The binder covered a surface near the C-terminal end of its target, a DUF3846 domain-containing protein from Oscillospiraceae. There, a helix bearing both hydrophobic and charged side chains lay beside a loop that offered a phenylalanine and partners for hydrogen bonds.

Target sequence: MKAVYKEPGKAARIVEIENSLQALQEAVGGYIETVTAFSDAAILCNEEGGLQGMPYNCTVIGVDFVGPVLAVGVDGCEMCGLSDEAADLLQRMLEGKA

Starting binder, a 72-residue minibinder: MLEALRYKLKSGESYSATFVGEEDGKTVYVYFRNDNIYLVKYVGGKFIEKRIEAKSLKEIIKKAKEFIEEDD

Co-folded model of the target and the binder:
Amino acid sequence: MKAVYKEPGKAARIVEIENSLQALQEAVGGYIETVTAFSDAAILCNEEGGLQGMPYNCTVIGVDFVGPVLAVGVDGCEMCGLSDEAADLLQRMLEGKA
Amino acid sequence: MLEALRYKLKSGESYSATFVGEEDGKTVYVYFRNDNIYLVKYVGGKFIEKRIEAKSLKEIIKKAKEFIEEDD
């Protein structure tokens, strides 16, 4: 599925990732915390990132994230791939660029 | 991004504007302020702002495309 991946100190990237718990946990480096900013998209991060002292990554709509983050599509109760346009917008939001 | 737009976004209640799209030399940005969503377009040397209602990225993108096509 199409997603946007951003690591601290690195550029946000559009990536293809397996829609599985294992792949998503590996991307964020542990158990997943889900932040839903939009009805059709969520940002995944490490649930224990603050406790583990992970470095600051990015701020999205006033929410600070530490450690690696993965933006994915949401369709009802399920995660899904992002559209091309949604991925492009999320990539720019995660970068904090105008 | 023009100095006036940067100043408005720095005034403490909004986050940075994010580029959404461009058509025929017109650009559209989205920004979030006090739980509101705003589209801003740059046309004819002026910034034009519109508050929108949206819950999804899909709606934001659709309304940005409509906004860029509106008459000024």
């Amino acid at each position: 599925m199409k997603a946007v991946y951003k690591e601290p100190g690195k550029a946000a990237r559009i990536v293809e990732i397996e829609n599985s718990l294992q792949a998503l946990q590996e991307a964020v480096g542990g158990y997943i915390e889900t932040v839903t900013a939009f009805s059709d998209a969520a940002i995944l991060c490490n649930e224990e990132g603050g406790l583990q002292g992970m470095p600051y990554n990015c701020t999205v709509i006033g929410v600070d994230f530490v450690g690696p983050v993965l933006a994915v599509g949401v369709d009802g109760c399920e995660m899904c791939g992002l559209s091309d346009e949604a991925a492009d917008l999320l990539q720019r939001m995660l970068e904090g660029k105008a | 991004m023009l100095e006036a737009l940067r100043y408005k976004l720095k005034s403490g209640e909004s986050y940075s504007a994010t580029f959404v799209g461009e058509e025929d030399g017109k650009t559209v940005y989205v920004y979030f302020r006090n739980d509101n969503i705003y589209l801003v377009k740059y046309v004819g040397g002026k910034f034009i702002e519109k508050r929108i209602e949206a819950k999804s990225l899909k709606e934001i993108i659709k309304k940005a495309k409509e906004f860029i096509e509106e008459d000024d």

Every structure and every effect on binding described here was computed, and none was measured.

At the start, the binder's second strand lay against target Leu89, Arg92 and Met93. The binder's helix and the loop before it met target Phe38 through Ala41, and the helix also reached target Glu85, Leu89 and Leu90. Each mutant was made from the best design so far, the incumbent, and compared with it.

## Mutant 1: positions 15 and 58

Binder tyrosine 15 was changed to leucine, and lysine 58 to alanine. Tyr15, in the second strand, had rested against target Ile61 and Gly62, while Lys58, in the helix, hydrogen-bonded through its backbone to target Asp40. The variant was predicted to bind more strongly and became the incumbent. Leu15 made no lasting contact, and Ala58 kept the hydrogen bond, which needed no lysine side chain. These contacts did not explain the gain, and neither mutation could be credited alone.

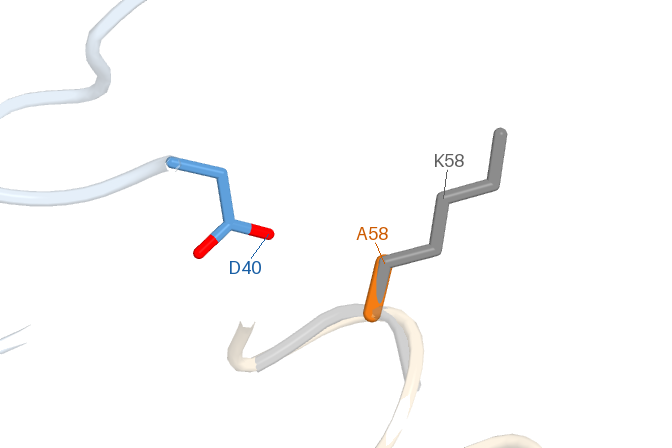
Lysine 58 to alanine beside target Asp40, with the old side chain gray, the new one orange and the target blue. Throughout, dashed lines are the polar contacts of just the one model drawn; only those that persist from model to model count as bonds in the text.

## Mutant 2: position 57

Helix leucine 57 was changed to phenylalanine. The leucine had nestled among target Phe38, Ala41, Leu89 and Leu90, with its backbone bonded to Asp40. With phenylalanine in place, the modelled binder fell far behind the incumbent. The ring kept those contacts and added packing against target Asp40 and Met93, so it probably touched more while fitting the hydrophobic pocket less well.

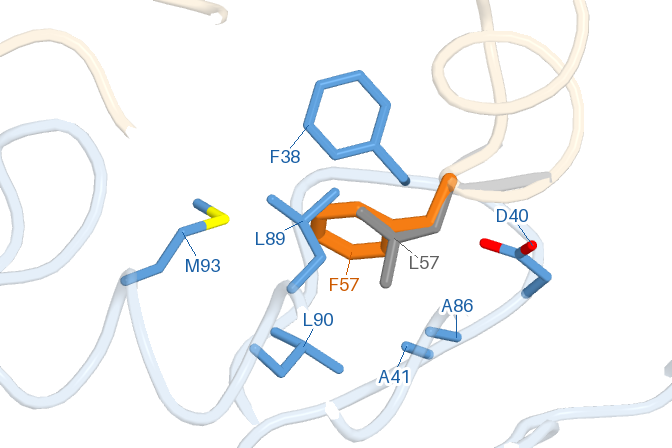
Leucine 57 to phenylalanine among target Phe38, Ala41, Leu89, Leu90 and Met93.

## Mutant 3: position 16

Second-strand serine 16, which had grazed target Ala98, was changed to glutamate. Introducing this mutation left predicted affinity about the same, and the incumbent stayed. Glu16 only brushed target Gly96, Lys97 and Ala98, forming no salt bridge with the lysine.

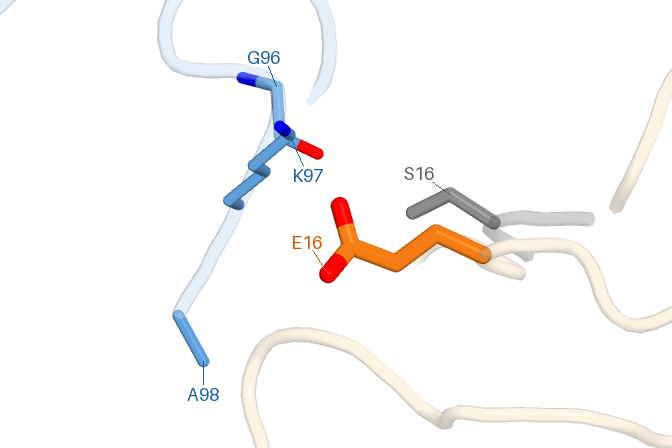
Serine 16 to glutamate near target Gly96, Lys97 and Ala98.

## Mutant 4: positions 32 and 55

Phenylalanine 32 was changed to asparagine, and lysine 55 to glutamine. Phe32, in the third strand, had touched target Phe38, Ile61 and Met93, while the loop residue Lys55 made backbone hydrogen bonds with target Ser39. With both applied, computed binding was roughly maintained, and neither was adopted. Gln55 kept the bonds, but Asn32 touched only target Ile61. New contacts may have compensated: binder Leu57 reached target Ala86 and Met93, and binder Ser16 bonded to the target's Gly96 backbone.

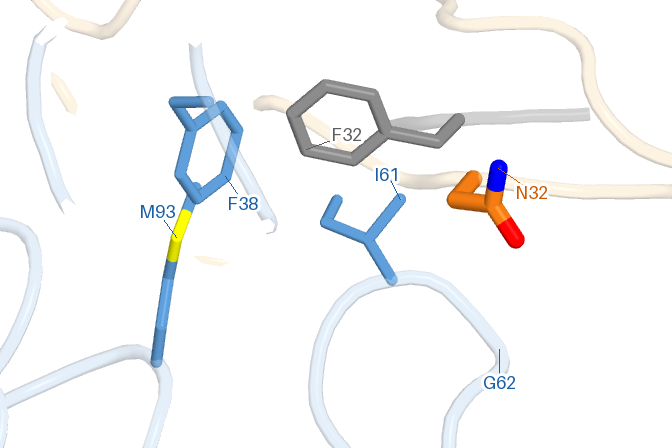
Phenylalanine 32 to asparagine near target Phe38, Ile61 and Met93.

## Mutant 5: position 20

Second-strand valine 20, in light contact with target Leu89 and Arg92, was changed to tryptophan. Engineered into the incumbent, the mutation greatly loosened predicted binding. The binder shifted on the target, and Trp20 found no stable partner, suggesting that the indole was too bulky for the original arrangement.

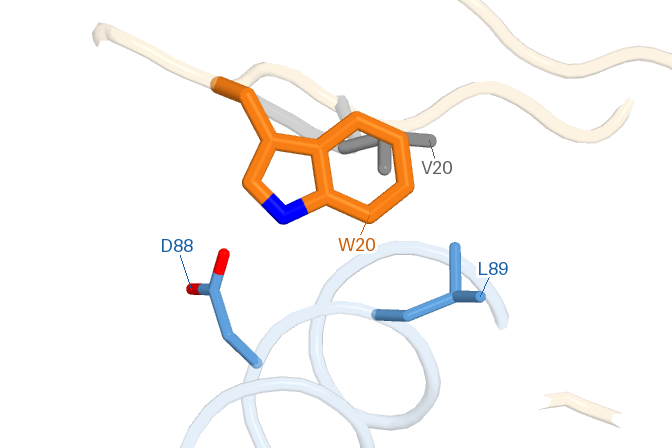
Valine 20 to tryptophan near target Asp88 and Leu89, with the old binder laid onto the new pose.

## Mutant 6: position 6

First-strand arginine 6, which had no persistent target contact, was changed to lysine. The variant was expected to bind about as strongly as the incumbent, which remained. Lys6 likewise stayed clear of the target, and the positive charge was conserved.

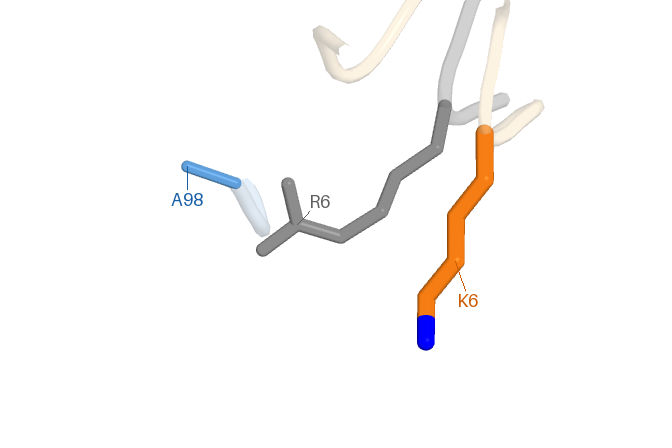
Arginine 6 to lysine near target Ala98.

## Mutant 7: positions 18 and 19

In the second strand, threonine 18 was changed to serine, and phenylalanine 19 to tyrosine. Both had leaned on target Arg92, and Phe19 also bonded to it through the backbone. With the pair in place, the binder was predicted to underperform the incumbent by a wide margin. Ser18 merely skimmed target Arg92, while Tyr19 skimmed Leu89 and Arg92 and lost the hydrogen bond. A weakened hold on the arginine was the likely cause, though either mutation could have been responsible.

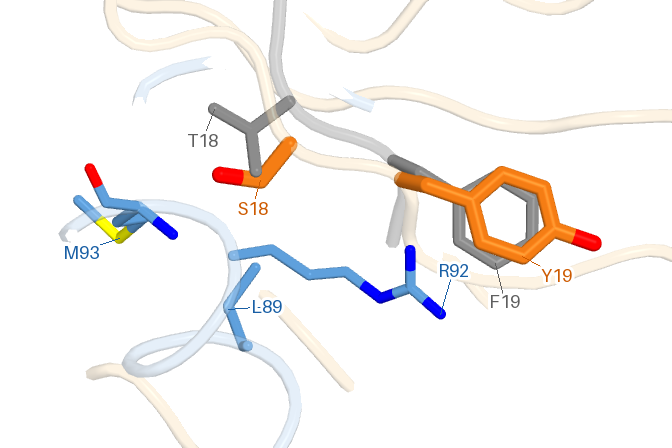
Threonine 18 to serine and phenylalanine 19 to tyrosine beside target Leu89, Arg92 and Met93.

## Mutant 8: position 20

Valine 20, at the edge of target Leu89 and Arg92, was changed to phenylalanine. Introducing the ring sharply lowered computed affinity. Phe20 did settle against target Leu89, but the pose moved, and the binder's Ile61 traded target Leu89 for Ala86. As with tryptophan, a large aromatic seemed to displace the binder.

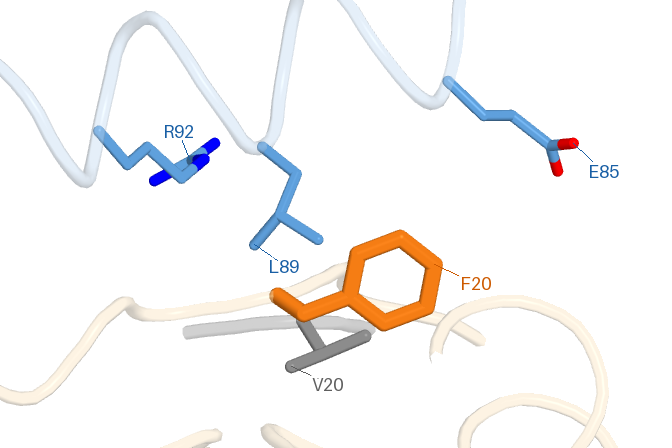
Valine 20 to phenylalanine near target Glu85, Leu89 and Arg92.

## Mutant 9: position 57

Leucine 57, seated among target Phe38, Ala41, Leu89 and Leu90, was changed to glutamine. With this mutation applied, predicted binding was drastically reduced. No reliable arrangement of the complex emerged, so new contacts could not be read. A polar amide presumably suited the hydrophobic pocket poorly; together with the phenylalanine result, this suggested that both shape and polarity mattered.

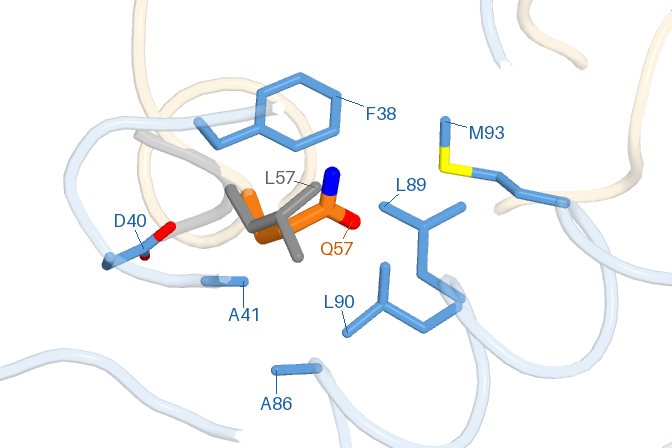
Leucine 57 to glutamine with target Phe38, Ala41, Leu89 and Leu90.

## Mutant 10: position 16

Serine 16, just within reach of target Ala98, was changed to proline. Built into the incumbent, the mutation roughly preserved modelled binding and was not kept. Pro16 held no regular contact, while binder Arg6 came to rest on target Ala98. Proline often disturbs strands, but the interface apparently depended little on this spot.

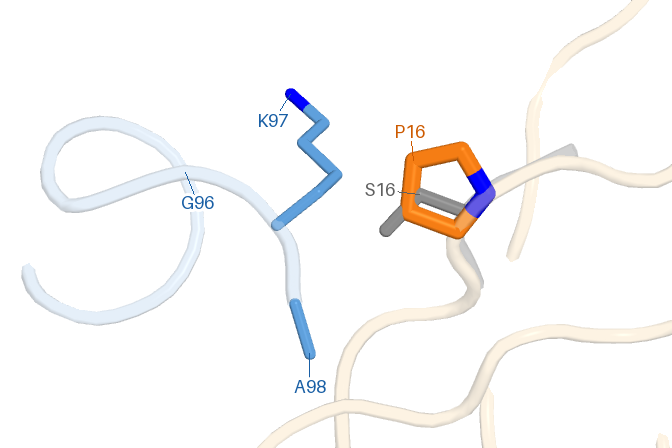
Serine 16 to proline near target Gly96, Lys97 and Ala98.

## Mutant 11: position 19

Phenylalanine 19, which had both pressed on and hydrogen-bonded to target Arg92, was changed to isoleucine. The variant was predicted to bind far less strongly than the incumbent. Ile19 scarcely reached the arginine, and the backbone bond disappeared, as in the tyrosine-bearing mutant. Branching next to the backbone may have disturbed the local geometry.

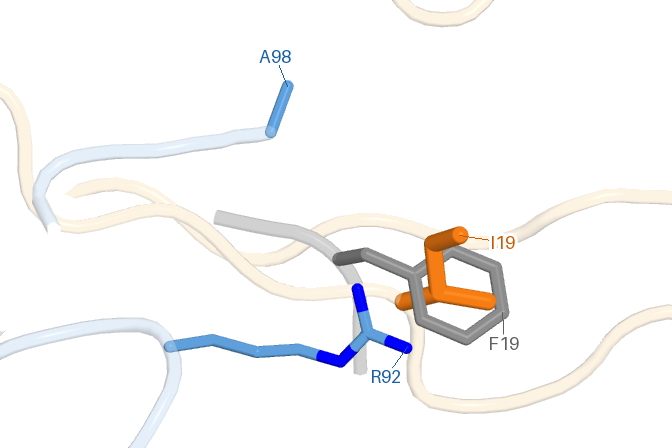
Phenylalanine 19 to isoleucine with target Arg92 and Ala98.

## Mutant 12: position 56

Loop serine 56, which had lain against target Asp40, was changed to glycine. With glycine in place, the modelled binder matched the incumbent without replacing it. Gly56 only lightly touched target Phe38, Ser39 and Asp40, while binder Ala4 gained contact with target Lys97. The serine side chain seemed dispensable.

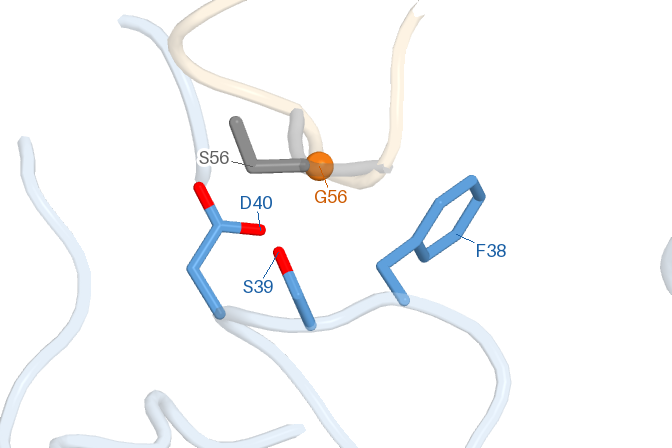
Serine 56 to glycine beside target Phe38, Ser39 and Asp40.

## Mutant 13: position 16

Serine 16, with its faint contact to target Ala98, was changed to asparagine. Introducing the amide kept predicted affinity about level, so the incumbent stood. Asn16 hydrogen-bonded to the backbone of target Lys97, but a bond to a probably mobile chain end may have been worth little.

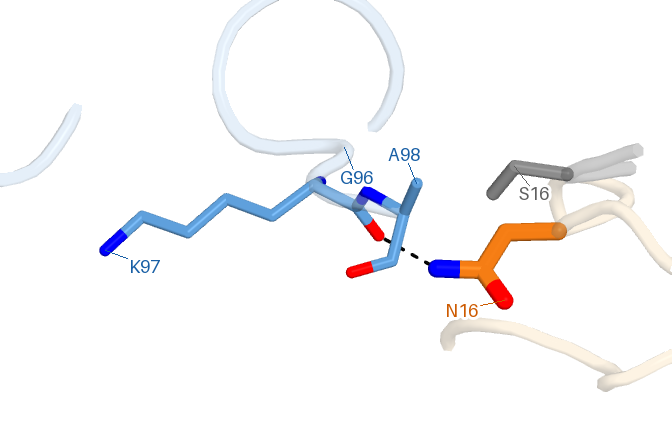
Serine 16 to asparagine near target Gly96, Lys97 and Ala98.

## Mutant 14: position 19

Phenylalanine 19, with its packing and backbone bond to target Arg92, was changed to leucine. With this mutation applied, computed binding was enhanced, and the mutant became the incumbent. Leu19 retained both interactions, unlike isoleucine or tyrosine. Like phenylalanine, leucine branches one carbon farther out than isoleucine, which may have helped preserve the geometry. The unchanged contacts did not reveal why it surpassed phenylalanine.

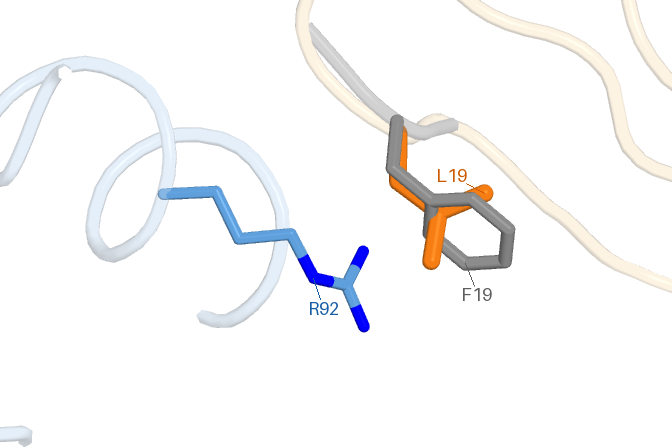
Phenylalanine 19 to leucine against target Arg92.

## Mutant 15: positions 4 and 32

Alanine 4 was changed to isoleucine, and phenylalanine 32 to methionine. Ala4, in the first strand, had touched target Lys97 and Ala98, while Phe32 met target Phe38, Ile61 and Met93. Engineered into the incumbent, the pair loosened predicted binding. Ile4 added target Gly96, and Met32 lost target Met93. Asparagine at 32 had lost more contacts in a mutant that held level, so the cause remained unclear.

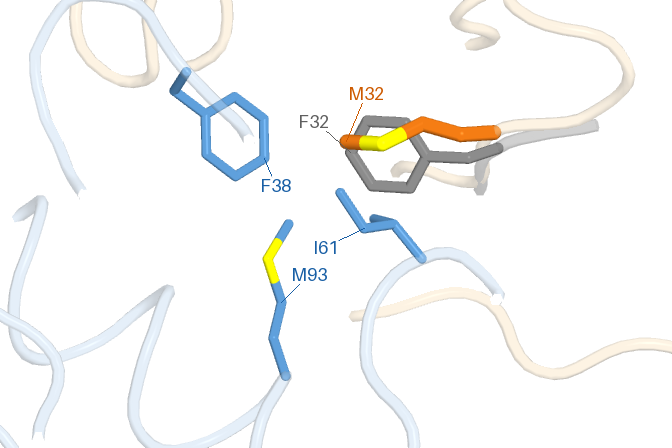
Phenylalanine 32 to methionine near target Phe38, Ile61 and Met93.

## Mutant 16: position 69

Helix glutamate 69, which had no sustained target contact, was changed to aspartate. The variant was expected to bind about as strongly as the incumbent and was set aside. Asp69 kept the charge and also lay away from the interface.

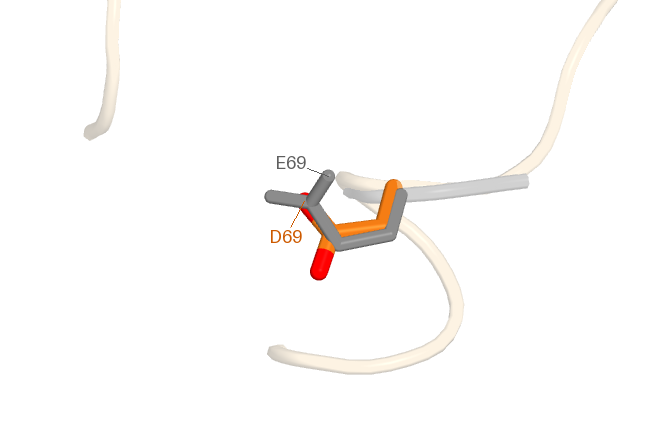
Glutamate 69 to aspartate, with no target residue close enough to draw.

## Mutant 17: position 3

Glutamate 3, in the N-terminal loop and touching target Arg92, was changed to tryptophan. With tryptophan in place, the binder was predicted to outbind the incumbent and replaced it. Trp3 spread across target Gln91, Arg92 and Glu95, and binder Val20 gained a backbone hydrogen bond to Arg92. The broad indole probably covered the aliphatic stems of these polar side chains and may have steadied the arginine.

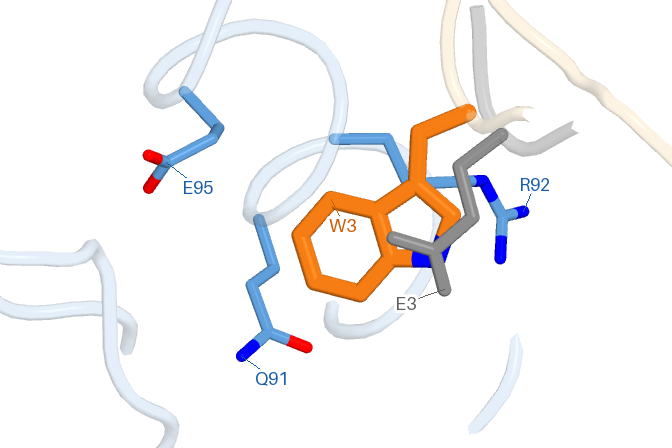
Glutamate 3 to tryptophan against target Gln91, Arg92 and Glu95.

## What the predictions favored

Mutant 17 was the best design overall, with a confidently modelled interface and predicted binding far stronger than at the start. It carried four mutations: glutamate 3 to tryptophan, tyrosine 15 to leucine, phenylalanine 19 to leucine and lysine 58 to alanine.

Final binder: MLWALRYKLKSGESLSATLVGEEDGKTVYVYFRNDNIYLVKYVGGKFIEKRIEAKSLAEIIKKAKEFIEEDD

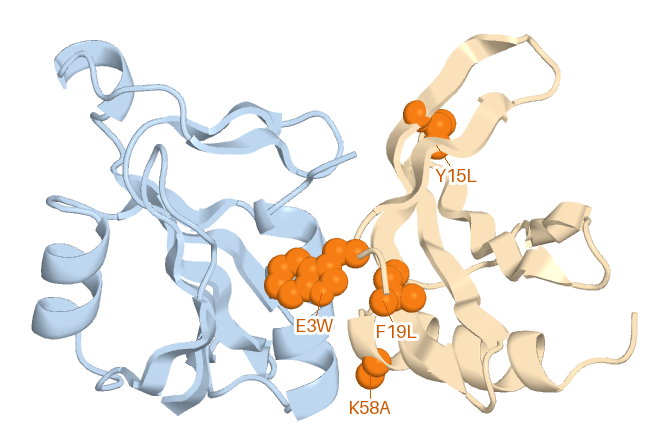
The final complex, with the target pale blue, the binder pale orange and the changed side chains as orange spheres.

Two sites appeared to carry the interface. In the pocket formed by target Phe38, Ala41 and Leu90, the predictions favored leucine at binder position 57 over an aromatic or polar replacement. Around target Arg92, they favored tryptophan at 3, leucine at 19 and the small valine at 20, with Thr18 alongside and backbone bonds from 19 and 20.

Backbone bonds from binder positions 55, 57 and 58 held target Ser39 and Asp40, and those at 55 and 58 survived side-chain changes. Binder Ile60 and Ile61 added packing and Lys65 paired with target Glu85, though none of the three was varied. Binder positions 6, 16, 56 and 69 tolerated the substitutions tried.

The predictions argued against bulky aromatics at 20, phenylalanine or glutamine at 57, and changes at 18 or 19 that loosened the hold on target Arg92. Extra contacts alone did not reliably improve predicted binding.